# Tuning a minibinder against a SnoaL-like protein

The target is a SnoaL-like domain-containing protein from unclassified Rhodospirillaceae.

Target sequence: MVSAEQNRKIVEDAVAKWQLGNPEAFYQILDENVNWTVIGTTEVSGTYTSRQDFIDDAVRKIGKRIDGQVTPKIVDIITEGDRLVFRWDGSGKMADGTPYHNRYSWAMTFKDGKVVEGTAYLDTALVDRLMELPSG

Starting binder: LVASYRRRLLRGETIVADLRQEAAEARGAGDRRVQAEAERQVETHQRVMVDLFEEYIQAAAEAGAPDSGFRSEFRRRLPPVLQ

Folding the sequences together gives this model.
Amino acid sequence: MVSAEQNRKIVEDAVAKWQLGNPEAFYQILDENVNWTVIGTTEVSGTYTSRQDFIDDAVRKIGKRIDGQVTPKIVDIITEGDRLVFRWDGSGKMADGTPYHNRYSWAMTFKDGKVVEGTAYLDTALVDRLMELPSG
Amino acid sequence: LVASYRRRLLRGETIVADLRQEAAEARGAGDRRVQAEAERQVETHQRVMVDLFEEYIQAAAEAGAPDSGFRSEFRRRLPPVLQ
Repeated sequence: MVSAEQNRKIVEDAVAKWQLGNPEAFYQILDENVNWTVIGTTEVSGTYTSRQDFIDDAVRKIGKRIDGQVTPKIVDIITEGDRLVFRWDGSGKMADGTPYHNRYSWAMTFKDGKVVEGTAYLDTALVDRLMELPSG
Repeated sequence: LVASYRRRLLRGETIVADLRQEAAEARGAGDRRVQAEAERQVETHQRVMVDLFEEYIQAAAEAGAPDSGFRSEFRRRLPPVLQ
């Protein structure tokens, strides 16, 4: 049984690796069959039913419009049982040089040390603006 | 390959320095929650950097890469408790 404190540590370790330039470390904490919802009505909004679909259809589409990566800063991590809310600020540079600053709340449910369900809350107006850029 | 590990390790030192400054600013402002969170992130980064350094040592050994002194020098900069 993986504890709430261990789930917090899993997120913290993955974020630290992401901050060092390895964002893939974070996506590997998602279960292969994760149910992941991005809120809103943007091009990348909706529910993905696998880790790979989320990576291919949301993460990579956003990443094609970012110069480098979006780098997280932990604002807060709140846990209760198998649930975890990861609040973070993301900073980066859009492909046209415009600053990208978004604020996220990722509400996640863990099972056996993996995220099996999550919902990403964020500024969707900024994501719409980002998606107007051509993919590179 | 060695350049990629070196870059990531040096980036980690910058991140730790920034987190320590944030903790100091929070301490000065009396914001104990922000101070504690920043200090927790310092500890997390230090642990991750030790693991990354061990990864680098293994990768360099497998590649037969000569040590130009960076490995010895960086080891001395890691916190003693993590060495």

All structures and binding effects here are computed estimates that only experiments could confirm.

## 1. Positions 41, 44 and 47

Three substitutions go into the binder's second helix: Q to Y at position 41, T to H at 44 and R to E at 47. Originally, Q41 rests against target I74, T44 against target E12, and R47 forms a salt bridge with target D13.

The variant scores far below the starting design. Y41 and H44 both gain contacts, but E47 makes no lasting one, and salt bridges to target E5, R8 and D13 disappear. Reversing a charge opposite an aspartate is a likely cost, though the larger rings may also interfere.

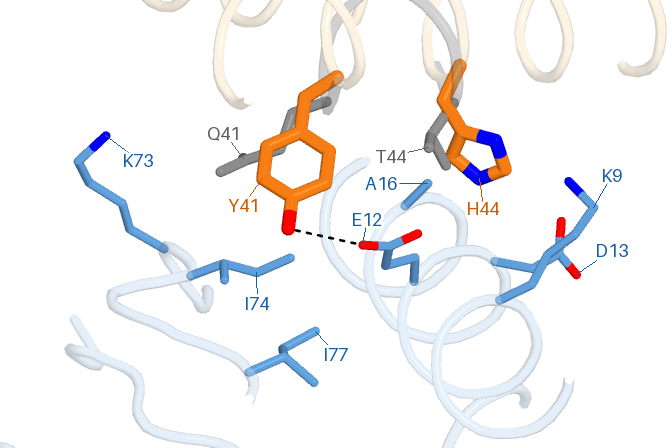
T to H at 44 and Q to Y at 41 near target E12, D13 and I74, with old side chains gray, new ones orange and target residues blue. In every panel, a dashed line is a polar contact in that particular model; only those that persist from model to model count as bonds in the text.

## 2. Positions 11 and 37

This variant changes R to A at position 11 and E to K at 37. R11, on the first helix, lies against target L20 and hydrogen-bonds to the target's Q19 backbone. E37 pairs with target R8.

Predicted affinity falls. A11 only grazes L20, while K37 trades its salt bridge for a hydrogen bond to the target's V75 backbone. Alanine probably lacks the reach needed at 11.

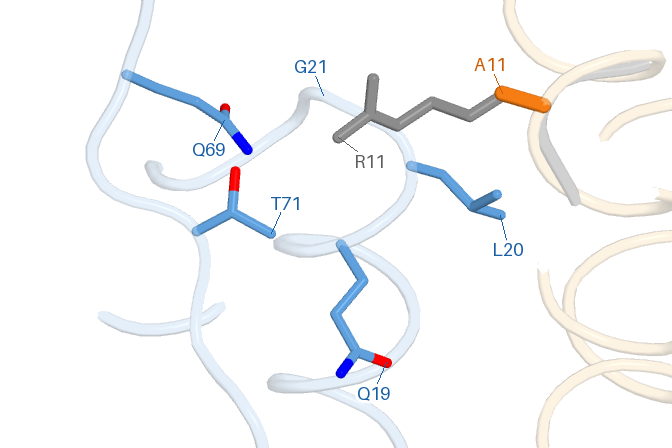
R to A at 11, beside target Q19 and L20.

## 3. Positions 37 and 41

Next come E to Q at position 37 and Q to W at 41. E37 sits between an opposite charge, target R8, and a like one, target E12. Q41 touches target I74.

The pair is predicted to destabilize the complex. W41 spreads across target E12, V15, A16 and I74, but Q37 disengages and binder E22 loses its salt bridge to target K73. The added hydrophobic contact apparently cannot repay the lost charge pairs.

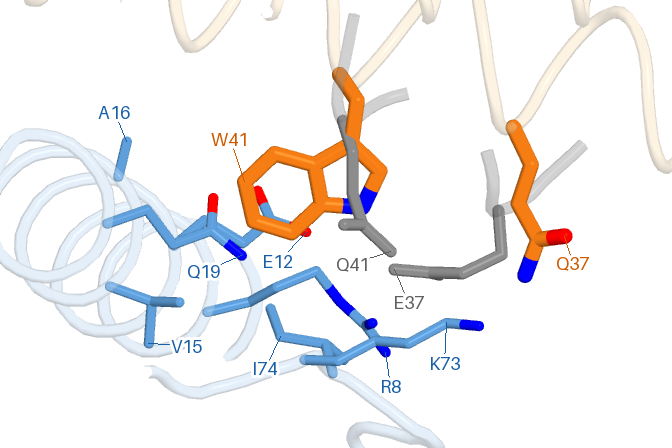
Q to W at 41 and E to Q at 37, with target R8, E12, V15, A16 and I74.

## 4. Positions 11 and 47

The substitutions are R to Q at position 11, which contacts target Q19 and L20, and R to D at 47, the partner of target D13.

The predicted effect is negative. Q11 preserves the backbone hydrogen bond but gives up L20, and D47 finds no steady partner. As in variant 1, an acid at 47 seems poorly suited to this acidic stretch of target helix.

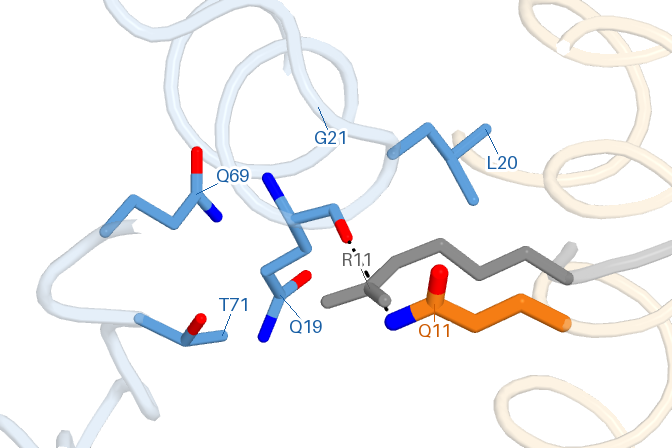
R to Q at 11, near target Q19 and L20.

## 5. Positions 12 and 51

Here G goes to A at position 12 and D to E at 51. G12 just brushes target L20, and D51 has no consistent contact.

This variant comes out ahead in the prediction and becomes the incumbent, carrying both substitutions forward. A12 puts a methyl group against L20, and alanine generally suits a helix better than glycine. E51, one carbon longer than aspartate, reaches target K17 for a salt bridge, despite nearing target D13. Either could explain the gain. Elsewhere, binder Q41 gains a hydrogen bond to the target's I74 backbone, while binder E37 loses its bridge to target R8.

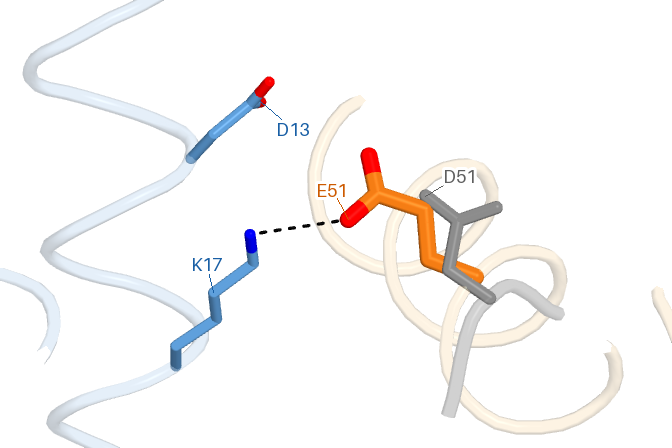
D to E at 51, with target D13 and K17.

## 6. Positions 8, 33 and 40

Three binder arginines turn aromatic: R to Y at position 8, and R to F at both 33 and 40. In the incumbent, binder R8 skims target L20, R33 binds target D76 and the V75 backbone, and R40 bridges target E5 and E12.

Predicted affinity falls sharply. Y8 meets target L20 and N22, but F33 loses its contacts and F40 merely leans on E12. Phenylalanine cannot pair with carboxylates, so the lost salt bridges are the likeliest cause.

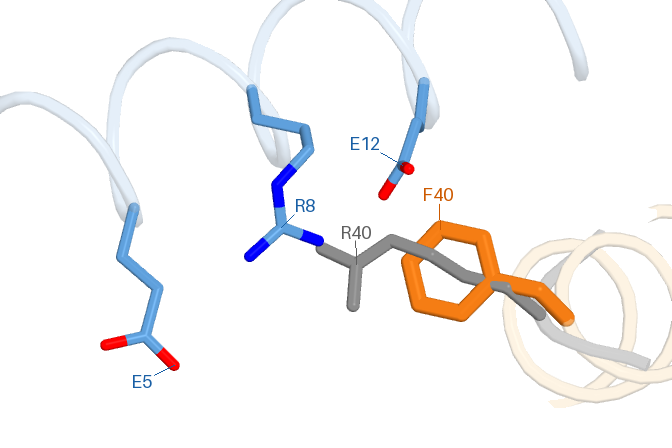
R to F at 40, facing target E5, R8 and E12.

## 7. Positions 12, 44 and 48

The changes are A to L at position 12, T to M at 44 and V to H at 48. The old residues sit against target L20, E12 and A16, respectively.

The variant scores far below the incumbent. The prediction cannot place it reliably on the target, so there are no new contacts to interpret. All three side chains grow, which makes crowding a reasonable guess.

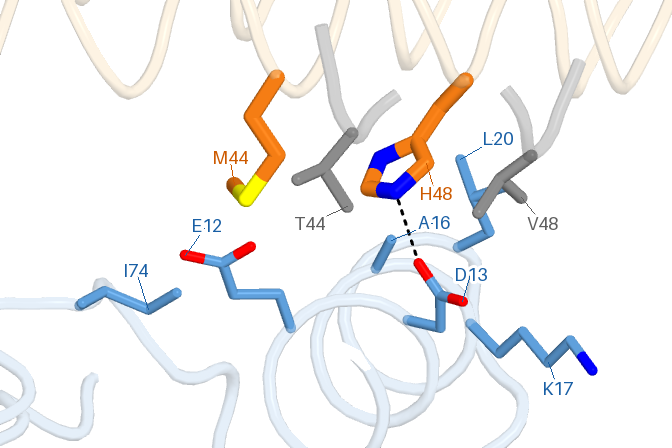
V to H at 48 and T to M at 44, with target E12, D13, A16 and L20.

## 8. Positions 11, 19 and 40

This variant takes R to K at position 11, L to N at 19 and R to M at 40. R11 contacts target Q19 and L20, L19 grazes target K73, and R40 holds target E5 and E12.

The predicted effect is strongly negative. K11 keeps L20 but drops the backbone hydrogen bond, N19 loses touch, and M40 meets E12 without any salt bridge. The pairing of binder E22 with K73 goes too. Methionine has much of arginine's reach, hinting that charge matters at 40.

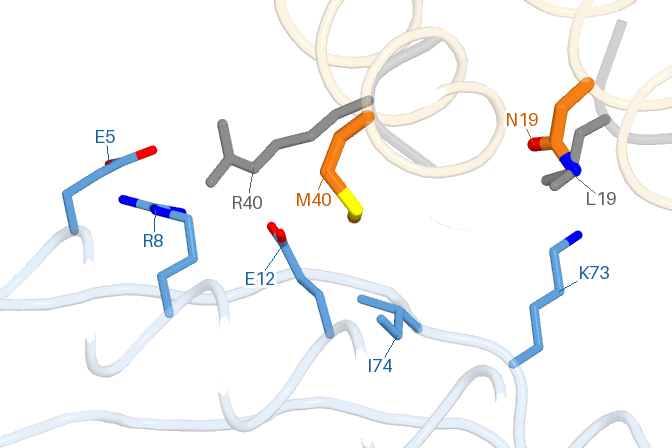
R to M at 40 and L to N at 19, with target E5, E12 and K73.

## 9. Positions 41, 48 and 51

The substitutions are Q to P at position 41, V to F at 48 and E to D at 51. The incumbent uses these positions to engage target I74, A16 and K17, respectively.

The set is predicted to destabilize the complex considerably. F48 covers target D13, A16 and K17, but P41 and D51 make no stable contacts, and the first helix loses its packing against target Q19 and L20. Proline may distort the second helix, and the larger ring could push the binder outward.

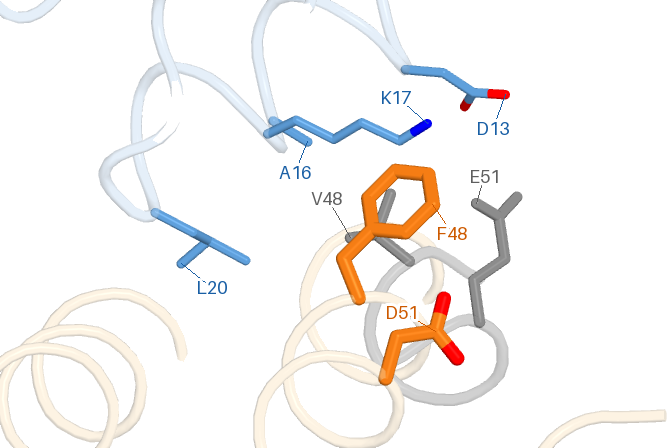
V to F at 48 and E to D at 51, near target D13, A16 and K17.

## 10. Positions 4, 8 and 45

Now S goes to N at position 4, R to Q at 8 and H to M at 45. S4 has no regular partner, binder R8 brushes target L20, and H45 touches target A16 while hydrogen-bonding to target Q19.

Predicted affinity rises, and all three substitutions join the incumbent. N4 and Q8 remain as peripheral as their predecessors. M45 gives up the hydrogen bond but nestles against both A16 and L20. A flexible, nonpolar side chain suits that patch, making M45 the likeliest contributor, although it is never tested alone.

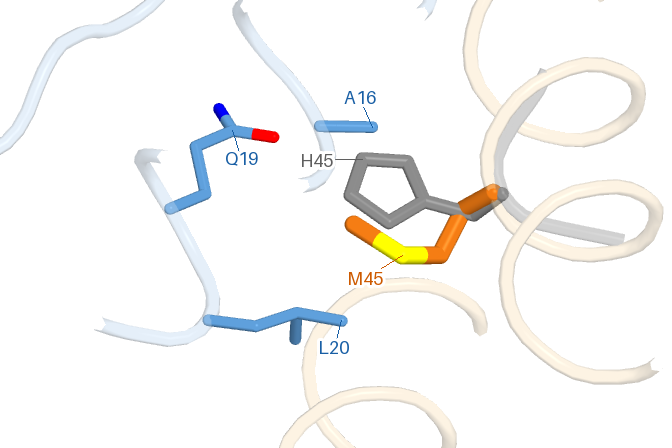
H to M at 45, with target A16, Q19 and L20.

## 11. Positions 15, 40 and 45

This variant has I to Y at position 15, R to V at 40 and M to P at 45. I15 lies against target Q19, R40 pairs with target E5 and E12, and M45 covers target A16 and L20.

It comes out far behind in the prediction, with no trustworthy binding arrangement. Losing R40's charge and putting proline inside a helix are both plausible causes, and the tyrosine's role is unknown.

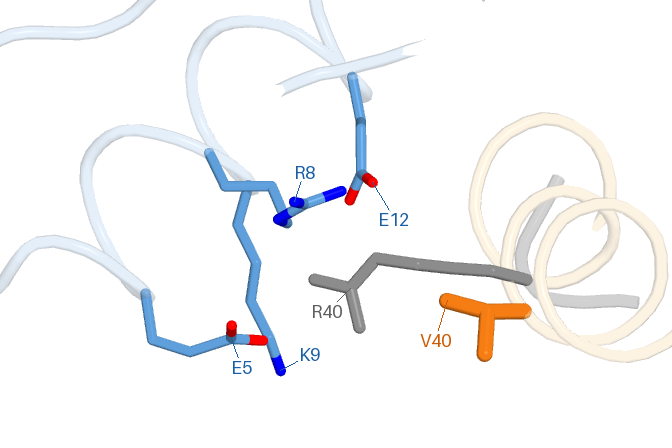
R to V at 40 near target E5, R8 and E12, with the variant overlaid on the earlier design's pose.

## 12. Positions 8, 40 and 44

The changes are Q to Y at position 8, R to N at 40 and T to I at 44. Q8 skims target L20, R40 bridges target E5 and E12, and T44 touches E12.

The variant scores below the incumbent. Y8 settles against L20 as binder A12 loses it, and I44 still meets E12. N40 offers E12 a hydrogen bond, probably a poor exchange for the salt bridges.

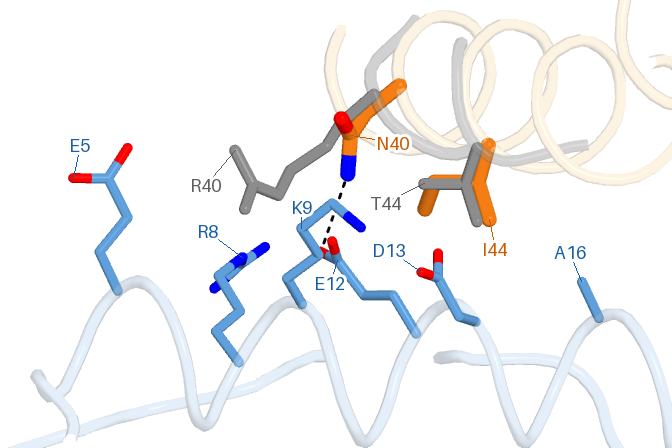
R to N at 40 and T to I at 44, with target E5, R8 and E12.

## 13. Positions 34 and 80

Here V goes to K at position 34, in the second helix, and P to R at 80, in a loop. Neither has a persistent target contact.

Predicted affinity is essentially unchanged, and the incumbent stays. Neither new residue engages the target, suggesting that positive charge needs a partner to help. Binder A12, R33 and Q41 each lose a contact without evident cost.

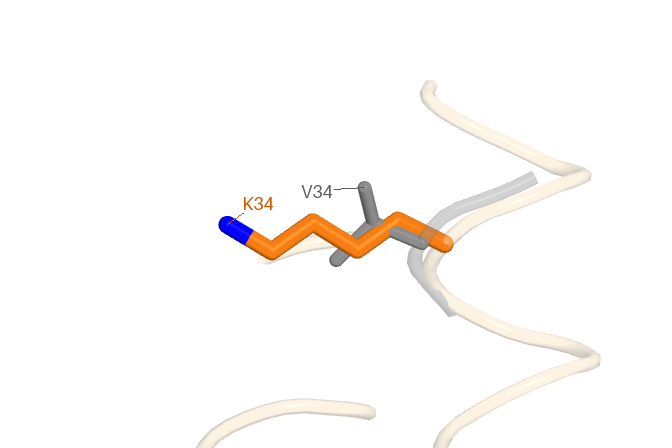
V to K at 34, with no target residue close enough to show.

## 14. Positions 20 and 57

Two conservative substitutions follow, R to K at position 20 and I to L at 57, both at sites without steady target contacts.

The variant scores level with the incumbent and is not kept. Both sites remain unengaged. Binder E51 loses its bridge to target K17 and Q41 its backbone hydrogen bond, so neither interaction looks indispensable.

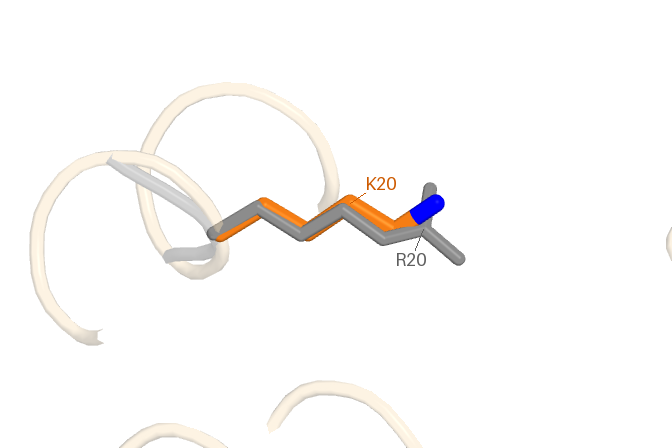
R to K at 20, with no target residue within drawing range.

## 15. Positions 19, 41 and 52

The substitutions are L to Y at position 19, Q to N at 41 and L to D at 52. L19 and L52 lightly touch target K73 and L20, respectively. Q41 rests on target I74 and hydrogen-bonds to its backbone and to K73.

Predicted affinity falls steeply. Y19 gains a hydrogen bond to target Q19, but the shorter N41 hardly reaches I74, and D52 brings a charge to the edge of L20. Lost reach and a charge beside nonpolar surface could both contribute.

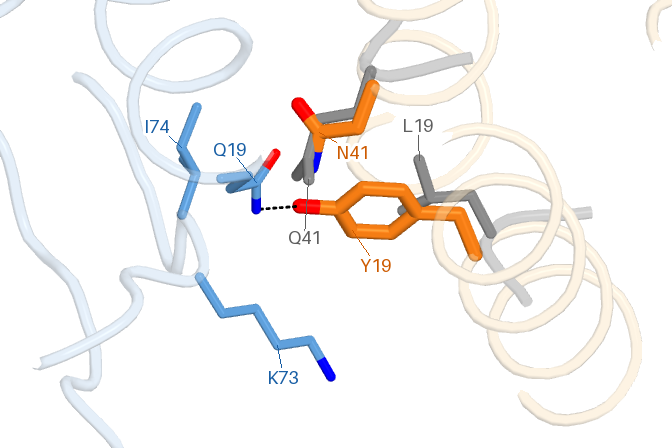
Q to N at 41 and L to Y at 19, with target Q19, K73 and I74.

## 16. Positions 11, 12 and 19

The first helix receives R to Y at position 11, A to R at 12 and L to F at 19. R11 and A12 both contact target L20, while L19 grazes target K73.

The predicted effect is heavily negative, and the binder's placement is too uncertain to assign contacts. As in variant 7, a large residue at 12 may not fit, though the aromatics could share the blame.

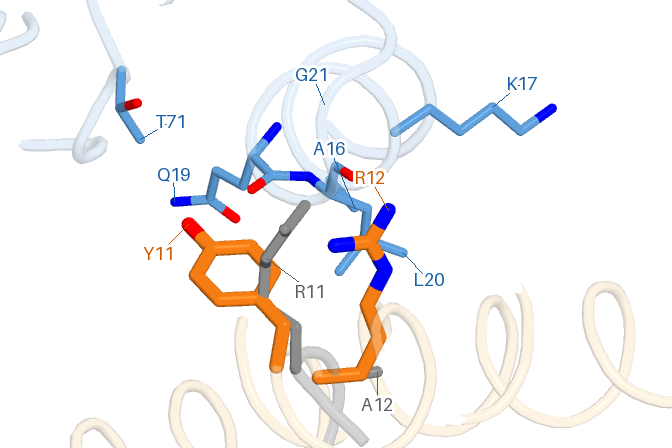
R to Y at 11 and A to R at 12 near target Q19 and L20, with the variant superimposed on the earlier design's pose.

## 17. Positions 17 and 32

This variant changes A to S at position 17 and R to E at 32. Neither residue consistently touches the target.

The predicted effect is neutral, so the incumbent stands. S17 and E32 also stay out of contact, which probably explains why even a charge reversal is tolerated.

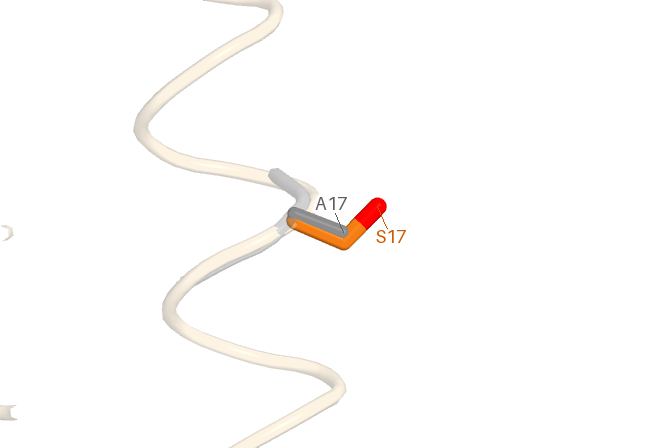
A to S at 17, with no target residue near enough to appear.

## What this target wants from a binder

The best design is variant 10, which scores above the start and has a confidently predicted interface. It carries S to N at 4, R to Q at 8, G to A at 12, H to M at 45 and D to E at 51.

Final binder: LVANYRRQLLRAETIVADLRQEAAEARGAGDRRVQAEAERQVETMQRVMVELFEEYIQAAAEAGAPDSGFRSEFRRRLPPVLQ

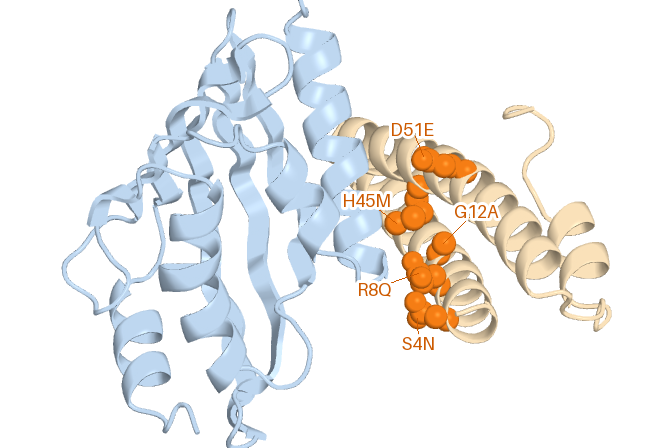
The whole final complex, with the target pale blue, the binder pale orange and side chains that differ from the start as orange spheres.

Since every variant combines substitutions, preferences at single positions are inferences. The predictions favor arginines facing the target's acids: binder R40 against E5 and E12, R47 against D13, and R33 against D76. Every variant replacing R40 or R47 comes out behind. Binder glutamates at 22 and 51 complement target K73 and K17, although the latter bridge appears dispensable.

Around target A16 and L20, the predictions favor closely fitted nonpolar contact: a small A12, a flexible M45, a compact V48 and the long side chain of R11. Nearby, binder I15 rests against target Q19 and T44 against target E12. Binder Q41 seems to have the right length and polarity for the target strand at K73 and I74.

Avoid acids at 47, uncharged residues at 40, prolines within the second helix, and extra bulk at 12, 41, 44 or 48. Larger side chains often add contacts here while predicted affinity still falls.